# Mutating a minibinder against an Acidocella thioesterase

The target is a thioesterase superfamily protein from Acidocella, or possibly one domain of it.

Target sequence: MQLSDFPLKSHDKIRYSDVDRQGHVNNAVFVTYLETARTDLLEQIVPGFWDSAYGIVAARLELDYRAELFWPGIVETGTALASIGRTSMVIEQAMFQEGRLVAQAKTVLVLIDAKTHKPVPVPDDLRAKLMAFVRPSA

Starting minibinder: DDDDDDELEFFYGDFRVRLYVTFPPNSPPGGFILALEVEPLDPDVDADEYRAAWAIGVALMALFAKEFPRELQREAEAQ

The two are predicted to dock like this:
């Protein structure tokens, strides 16, 4: 698994405040890096999504911690869709530092109506846009 | 709960929040999986309450990621 396997790539500069006394990035901060990347993905796929008739809630996160992330430096995150369901989508992400895989994540997002706040089917036009970012099954 | 040595479960309003940790045999040394689930118990949930439940779950996940896997890892290695 490599960063180049992902259709969307992002990065974050690791902050001094994100580390423990041993120079390792606090595992808790990984969630924040992943969320930033997902938010960026949706805005890139659908410019103006966050002002639309839709919203997103997260229902599940699986975070596979595989190696330590070190300060100073950057973390690079690959983001893709794994699947698109009726009202949901599964996002796959991987975090890298200097080519080394540090974490993998799978997140279930549910599309909601921004006014009623209830789950809604993914509309055909949104589904078509999201399909460009589906990574083939690995 | 009777099946949850590695699980925390609580309720926030109309949401069940579950946090799991597992140590898959094919993980690298020091590797683990944390999983967070937030399940509405009422189909008429408010997304803002959903997001609040999620945020609370993420905060607990952060505490577990900092402390819990080191302790379980030491116990597993001491067997």
């Amino acid at each position: 698994m490599q960063l180049s396997d992902f259709p969307l790539k992002s990065h974050d500069k690791i902050r001094y405040s994100d580390v423990d006394r041993q120079g390792h990035v606090n595992n808790a901060v990984f969630v924040t890096y992943l969320e930033t990347a997902r938010t960026d993905l949706l805005e890139q796929i659908v410019p103006g999504f966050w002002d639309s008739a839709y919203g997103i809630v997260a229902a599940r996160l699986e975070l596979d911690y595989r190696a330590e992330l070190f300060w100073p430096g950057i973390v690079e995150t690959g983001t893709a869709l794994a699947s698109i369901g009726r009202t949901s989508m599964v996002i796959e992400q991987a975090m890298f530092q200097e080519g080394r895989l540090v974490a993998q994540a799978k997140t279930v997002l549910v599309l909601i109506d921004a006014k009623t706040h209830k789950p809604v089917p993914v509309p055909d036009d949104l589904r078509a846009k999201l399909m460009a970012f589906v990574r083939p099954s690995a | 709960d009777d099946d949850d040595d590695d699980e925390l479960e609580f309720f926030y309003g109309d949401f069940r929040v579950r946090l799991y940790v597992t140590f898959p045999p094919n993980s690298p040394p020091g590797g683990f999986i944390l999983a967070l689930e937030v399940e509405p118990l009422d189909p008429d949930v408010d997304a803002d309450e959903y997001r609040a439940a999620w945020a609370i779950g993420v905060a607990l996940m952060a505490l577990f990621a900092k402390e819990f896997p080191r302790e379980l890892q030491r116990e597993a290695e001491a067997q």

Every structure here is a computer model, and every binding outcome is a prediction from those models rather than a measurement.

## Step 1: Glycine 31 to aspartate

Mutating binder glycine 31 to aspartate was likely a setback. The glycine, in a loop just before the third strand, only grazed the target's Tyr65. Aspartate formed a salt bridge with target Arg66 but also came near the negative charge of target Asp64. Among other losses, the binder's Phe32 gave up its backbone hydrogen bond to Tyr65. A flexible glycine may help this loop deliver the strand to the target.

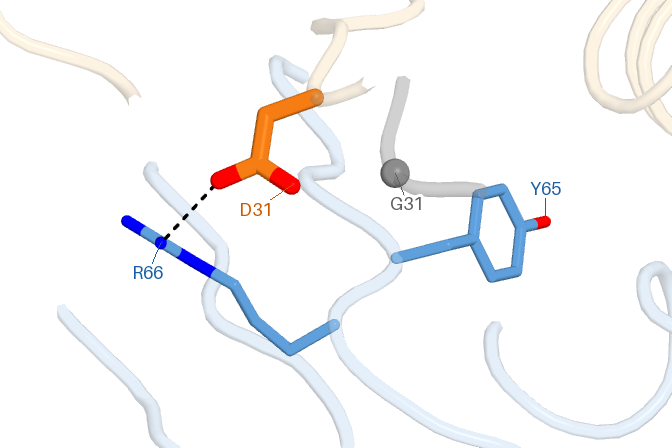
Binder glycine 31 to aspartate beside target Tyr65 and Arg66, with the old residue in gray, the new one in orange and the target's residues in blue. Only one of the repeated predictions is pictured each time, with dashes for its possible hydrogen bonds; the text counts only contacts that most of the models share.

## Step 2: Arginine 51 to tryptophan

Changing arginine 51 to tryptophan, in the binder's first helix, left its predicted hold looser than that of the best design so far. Both side chains hydrogen-bonded to the backbone of target Ile56 and lay against target Val57. Binder Ala47 lost its backbone hydrogen bond to target His117, so the rigid ring may have nudged the helix, though the contacts explain little.

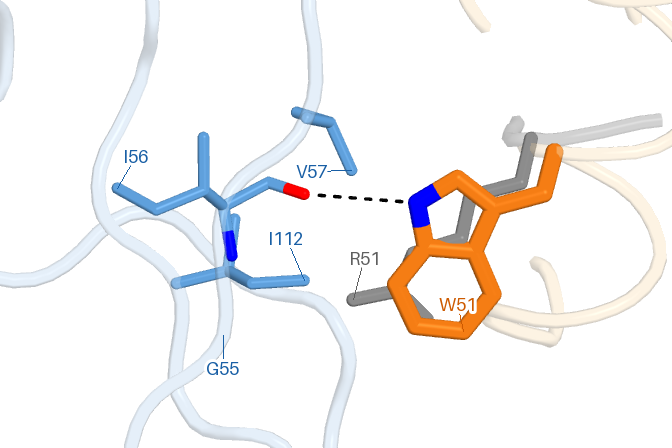
Arginine 51 to tryptophan, near target Ile56, Val57 and Ile112.

## Step 3: Leucine 36 to arginine

The leucine 36 to arginine variant was predicted to bind far worse. Leu36, in the binder's third strand, had paired backbone to backbone with target Leu61. With arginine, the binder could not be placed reliably on the target. Plausibly, a long, charged side chain could not fit into the greasy surroundings of target Val31 and Leu61 without disrupting the pairing.

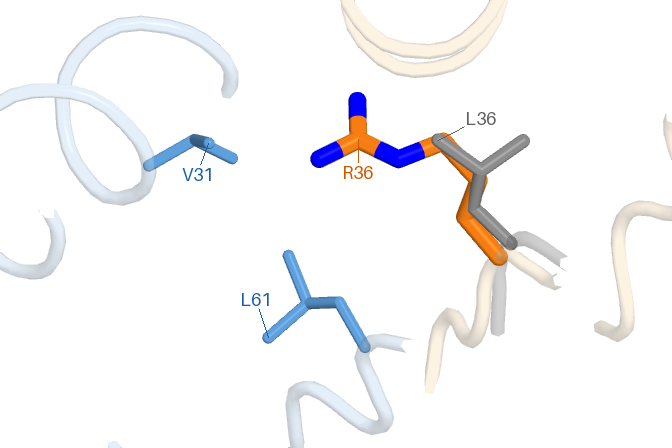
Leucine 36 to arginine, with target Val31 and Leu61.

## Step 4: Tyrosine 50 to histidine

Tyrosine 50 to histidine, in the binder's first helix, was likely an improvement. Tyrosine had rested against target Val57. Histidine kept that contact and added a hydrogen bond to the backbone of target Ala58. The smaller ring apparently put a nitrogen within reach of the target's strand, offering a polar partner without giving up the packing. This variant became the best design so far.

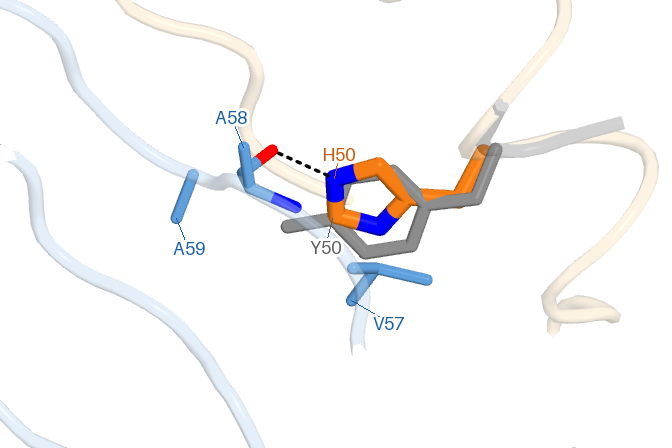
Tyrosine 50 to histidine, alongside target Val57, Ala58 and Ala59.

## Step 5: Alanine 47 to methionine

Alanine 47 to methionine loosened the binder's modeled grip. The alanine, early in the first helix, touched target His117, and methionine reached target Val57 as well. However, binder Arg51 lost its hydrogen bond to target Ile56, while binder Pro28 and Ala35 left target Arg66 and Glu62. In this version of the binder, making room for methionine may have shifted the whole pose.

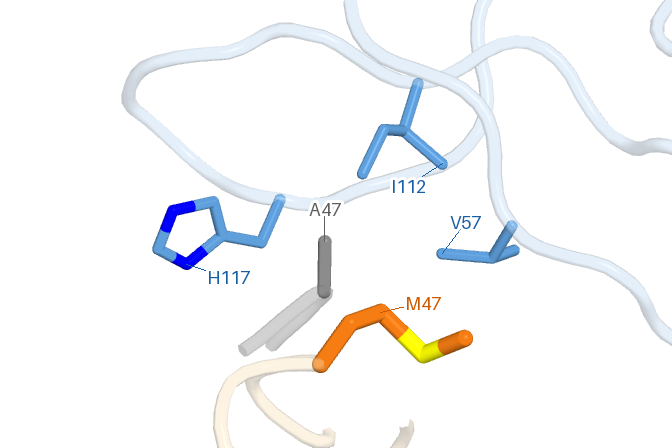
Alanine 47 to methionine, among target Val57, Ile112 and His117.

## Step 6: Alanine 65 to arginine

The alanine 65 to arginine variant was expected to bind about as well as the best design so far. Arginine stayed against target Asn27 and made a salt bridge with target Glu68, but this binder loop position lost its backbone hydrogen bond to Asn27. Some packing went too, including binder Ala62 against target Ala28. Gains and losses seemed to cancel, and the mutation was not kept.

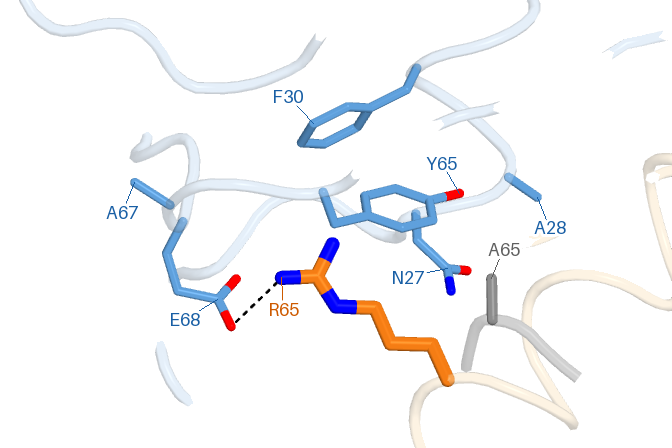
Alanine 65 to arginine, with target Asn27, Tyr65 and Glu68.

## Step 7: Positions 32, 34, 35 and 51

Together, phenylalanine 32 to glutamate, leucine 34 to tryptophan, alanine 35 to serine and arginine 51 to valine were likely a major setback. On the binder's strand, Glu32 lost both the backbone bond and the packing that phenylalanine had with target Tyr65. Trp34 preserved leucine's contacts, but Ser35 drew back from target Glu62. In the binder's helix, Val51 made no lasting target contact. Fraying at the start of the paired strand is a plausible cause, although no single mutation can be blamed.

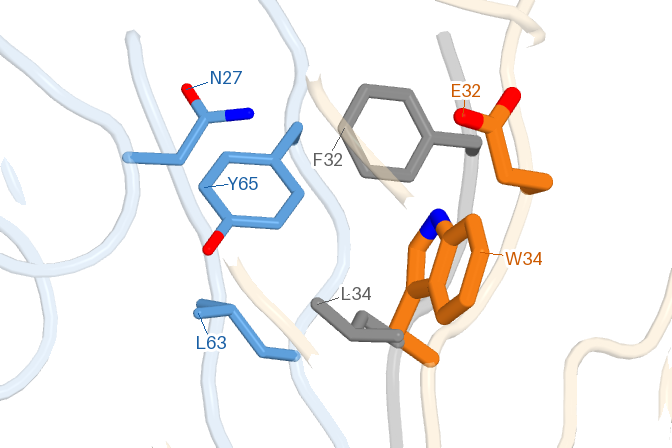
Leucine 34 to tryptophan and phenylalanine 32 to glutamate, near target Asn27, Leu63 and Tyr65.

## Step 8: Positions 31, 35, 47 and 48

Combining glycine 31 to aspartate, alanine 35 to isoleucine, alanine 47 to glutamate and aspartate 48 to glutamate weakened the predicted hold. Binder Asp31 again bridged to target Arg66, and Ile35 kept alanine's contact with target Glu62. Binder Glu47 reached target Ile112 and hydrogen-bonded to His117, while Glu48 stayed clear of the target. Against those gains, binder Met61 parted from target Leu63 and binder Asp46 lost its bond to His117. Asp31 had been unfavorable alone, making it a suspect here.

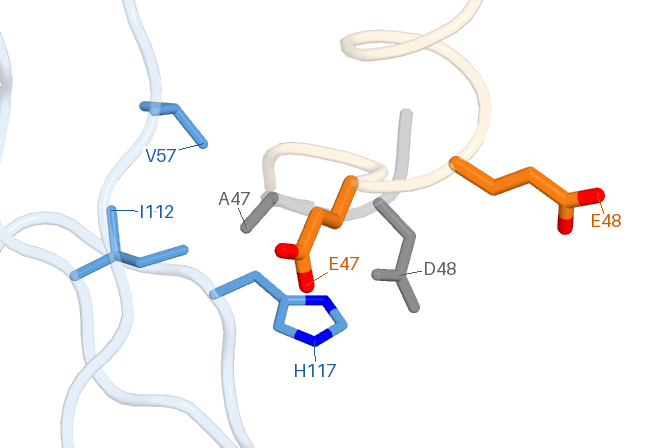
Alanine 47 to glutamate and aspartate 48 to glutamate, with target Val57, Ile112 and His117.

## Step 9: Aspartate 48 to alanine

The aspartate 48 to alanine variant bound worse in the prediction. Binder Asp48 had only brushed target His117, and alanine made no consistent contact, which hardly explains the result. Aspartate near the start of a helix can stabilize its first turn, so the cost may have arisen within the binder.

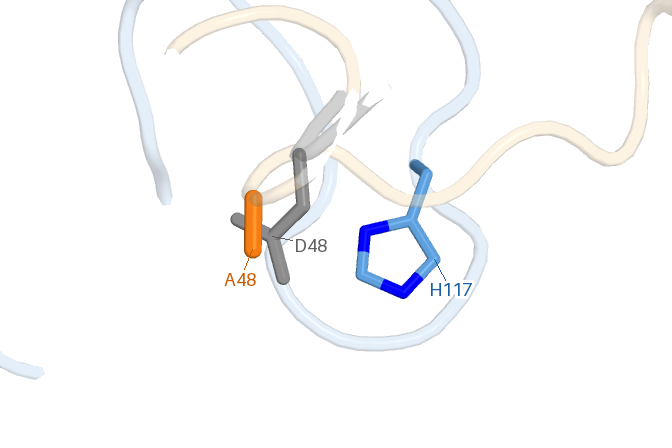
Aspartate 48 to alanine, next to target His117.

## Step 10: Positions 31, 50, 51 and 62

The set of glycine 31 to tyrosine, histidine 50 to tyrosine, arginine 51 to methionine and alanine 62 to tyrosine was likely a large step backward. Binder Tyr31 met target Arg66 as binder Pro28 left it, and Tyr62 touched target Ala28 as alanine had. Binder Tyr50 and Met51 gave up the hydrogen bonds to the backbone of target Ala58 and Ile56. Undoing the histidine from step 4 probably contributed, but the effects cannot be separated.

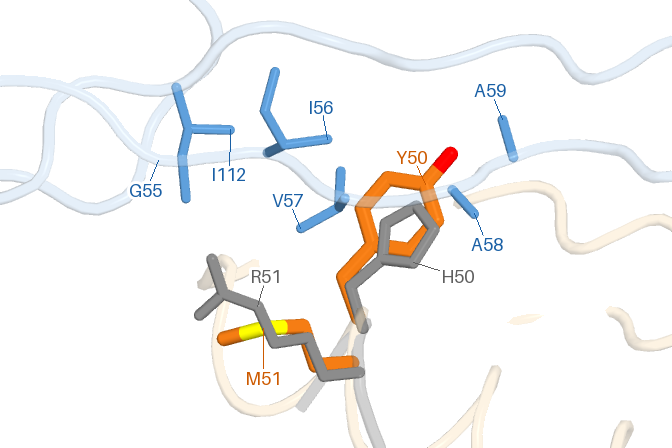
Histidine 50 to tyrosine and arginine 51 to methionine, along target Ile56, Val57 and Ala58.

## Step 11: Aspartate 44 to lysine

Aspartate 44 to lysine left the computed hold much looser. This binder loop residue had formed a salt bridge with target Lys118 in the starting design, and a backbone hydrogen bond to it in the best design so far. Lysine had no stable target contact, and distant packing against target Asn27, Glu62 and Arg66 also disappeared. Repulsion between the two lysines is the natural reading.

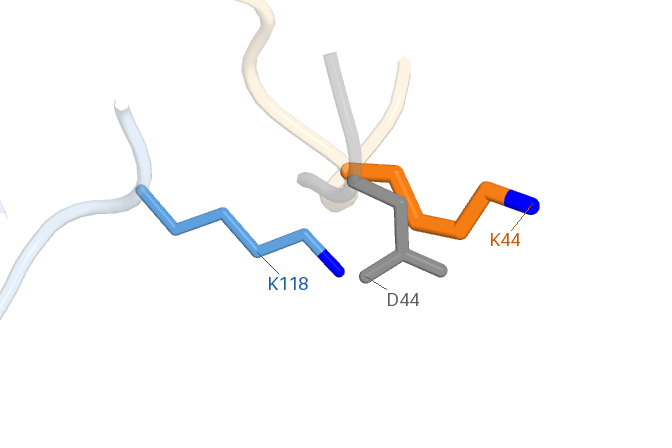
Aspartate 44 to lysine, with target Lys118.

## Step 12: Positions 28, 31, 33 and 50

A variant carrying proline 28 to tyrosine, glycine 31 to leucine, isoleucine 33 to phenylalanine and histidine 50 to methionine was predicted to bind worse. Binder Tyr28 abandoned target Arg66, which binder Leu31 touched instead. Binder Phe33 spread across target Glu62, Leu63 and Asp64. Binder Met50 lay against target Val57 and Ala59 but lacked histidine's hydrogen bond. With other contacts coming and going, the broader hydrophobic coverage apparently did not repay the losses.

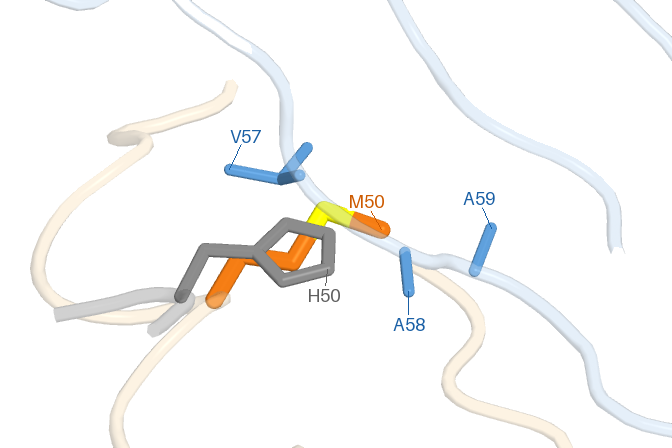
Histidine 50 to methionine, beside target Val57, Ala58 and Ala59.

## Step 13: Valine 58 to threonine

Valine 58 to threonine was likely a wash. In the binder's first helix, valine had nestled against target Val31, whereas threonine only skimmed it. Threonine has nearly the same shape, with a hydroxyl replacing a methyl group, which may be why it was tolerated. Valine stayed.

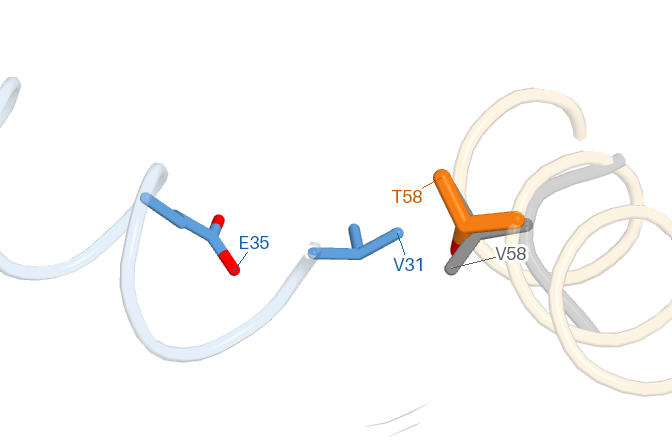
Valine 58 to threonine, near target Val31 and Glu35.

## Step 14: Positions 33, 34, 46 and 65

Isoleucine 33 to alanine, leucine 34 to valine, aspartate 46 to threonine and alanine 65 to arginine together tightened the predicted hold. Binder Ala33 touched target Glu62 as well as Asp64. Binder Val34, a good strand former, kept the backbone bond to target Leu63 and the packing with Tyr65. Binder Thr46 lost aspartate's hydrogen bond to target His117, while Arg65 hydrogen-bonded to target Asn27 and leaned on Tyr65.

Elsewhere, binder Thr22 and Ser27 gained hydrogen bonds to target Glu62 and Asp64, though binder Arg51 lost its bond to target Ile56. Smaller strand residues may have let the surfaces settle together, but the credit belongs to the group. All four mutations were carried forward.

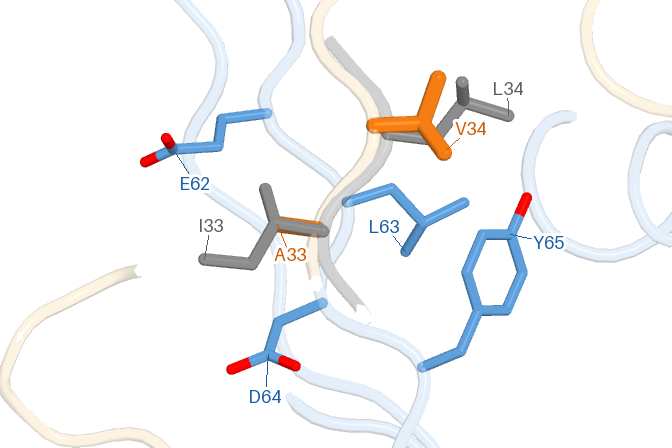
Leucine 34 to valine and isoleucine 33 to alanine, facing target Glu62, Leu63, Asp64 and Tyr65.

## Step 15: Alanine 35 to valine

The alanine 35 to valine variant was predicted to bind better. The binder's alanine had by now been making only glancing contact, whereas valine sat against target Arg60 and Glu62. Its branched side chain favors strands and probably filled the space beside those long residues. The new bonds from binder Thr22 and Ser27 vanished, but binder Asn26 bonded to target Arg66 and Arg51 regained its bond to target Ile56. Valine joined the best design so far.

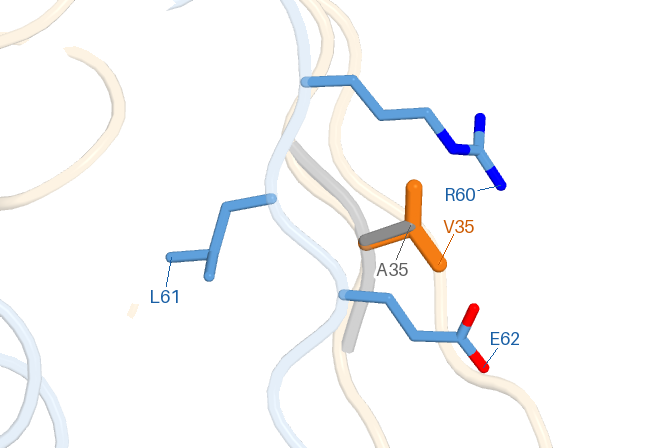
Alanine 35 to valine, across from target Arg60, Leu61 and Glu62.

## Step 16: Arginine 51 to lysine

Arginine 51 to lysine likely made little difference. Binder Lys51 lost the hydrogen bond to the backbone of target Ile56, while binder Lys66 picked up contacts with target Val25 and Asn27. Given that tryptophan had kept the bond and fared worse, a flexible, positive side chain may matter more here than the bond itself. Arginine was retained.

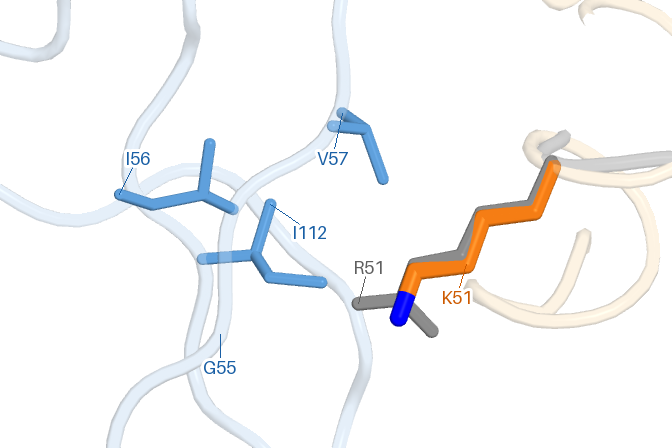
Arginine 51 to lysine, near target Ile56, Val57 and Ile112.

## Step 17: Alanine 47 to methionine

Alanine 47 to methionine, now on the updated binder, left the predicted hold as it was. Methionine traded alanine's contacts with target His117 for packing against target Ile112 and Ala114. Binder Pro40, Val45 and His50 took up contact with His117, perhaps compensating. The same mutation had been unfavorable in step 5, so its effect seemed to depend on the surrounding design. It was not adopted.

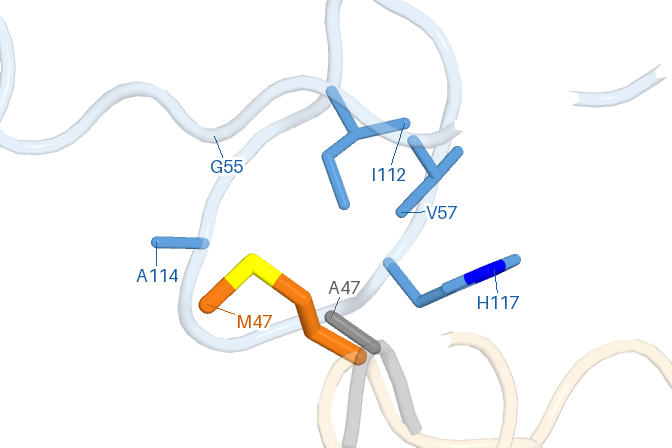
Alanine 47 to methionine, with target Ile112, Ala114 and His117.

## Step 18: Proline 24 to lysine

The proline 24 to lysine variant was expected to bind worse. Proline had sat at the fringe of the interface, near target Asp64. Lysine formed a salt bridge with target Glu62, but binder Asn26 and Pro28 both lost touch with target Arg66. The rigid proline may have held this loop in a shape worth more than an exposed charge pair.

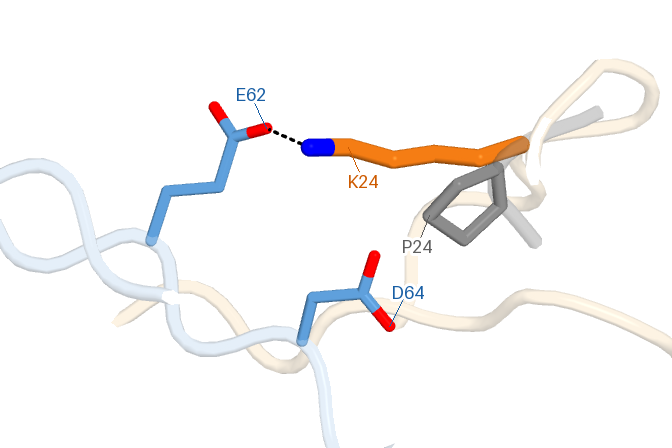
Proline 24 to lysine, near target Glu62 and Asp64.

## Step 19: Leucine 72 to threonine

Leucine 72 to threonine was likely neutral. Neither residue, in the binder's second helix, made lasting contact with the target, which fits that outcome. Binder Trp54 gained a hydrogen bond to target Glu35 without evident benefit, and leucine was kept.

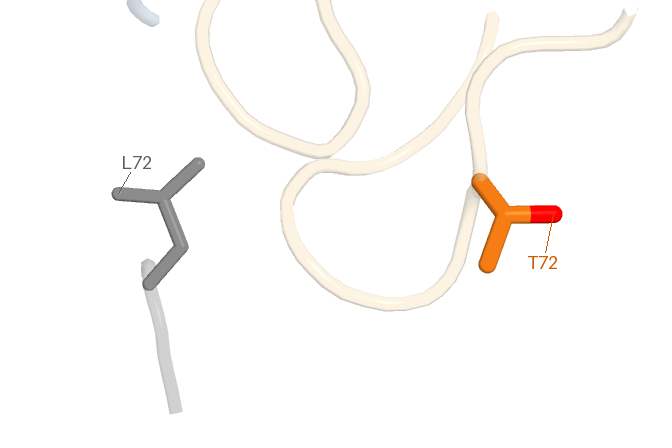
Leucine 72 to threonine, with the old binder laid onto the new pose and no target residue close enough to draw.

## What this target wants from a binder

The best design overall came from step 15 and carried Ala33, Val34, Val35, Thr46, His50 and Arg65. It was predicted to bind far better than the starting design, with a confidently modeled interface.

Final design: DDDDDDELEFFYGDFRVRLYVTFPPNSPPGGFAVVLEVEPLDPDVTADEHRAAWAIGVALMALFRKEFPRELQREAEAQ

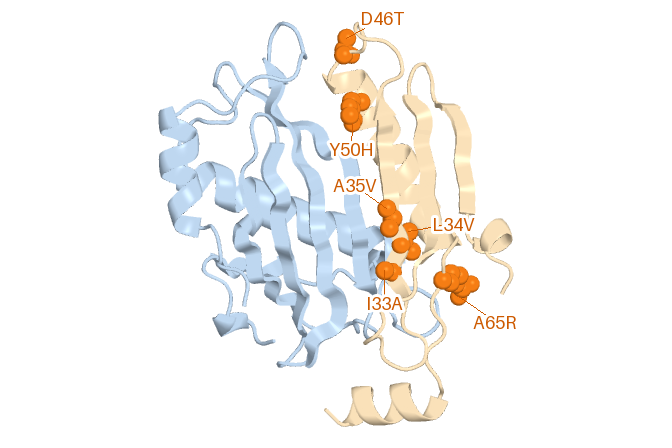
The final complex, with the target in pale blue, the binder in pale orange and the side chains that differ from the start as orange spheres.

The predictions favor a binder strand that pairs with the target's own, with binder Phe32, Val34, Leu36 and Val38 bonding to the backbones of target Tyr65, Leu63, Leu61 and Ala59. Hydrophobic side chains suit these positions. Between them, the models favor a compact, branched valine at 35, while binder Glu37 supplies a salt bridge to target Arg60.

A helix completes the predicted interface. Binder Trp54 and Met61 cover the hydrophobic patch around target Leu61, though neither was varied. Position 50 favors histidine, which can touch target Val57 and bond to the backbone of Ala58. Position 51 accepts arginine or lysine, and a small alanine suffices at 47. In the preceding loop, binder Asp44 complements target Lys118.

The predictions argue most strongly against arginine at binder position 36 and lysine at 44. They also favor keeping binder Pro24, Gly31 and Asp48, which scarcely touch the target but may shape the binder. Extra bulk or a new salt bridge is a poor bet when it disturbs contacts already in place.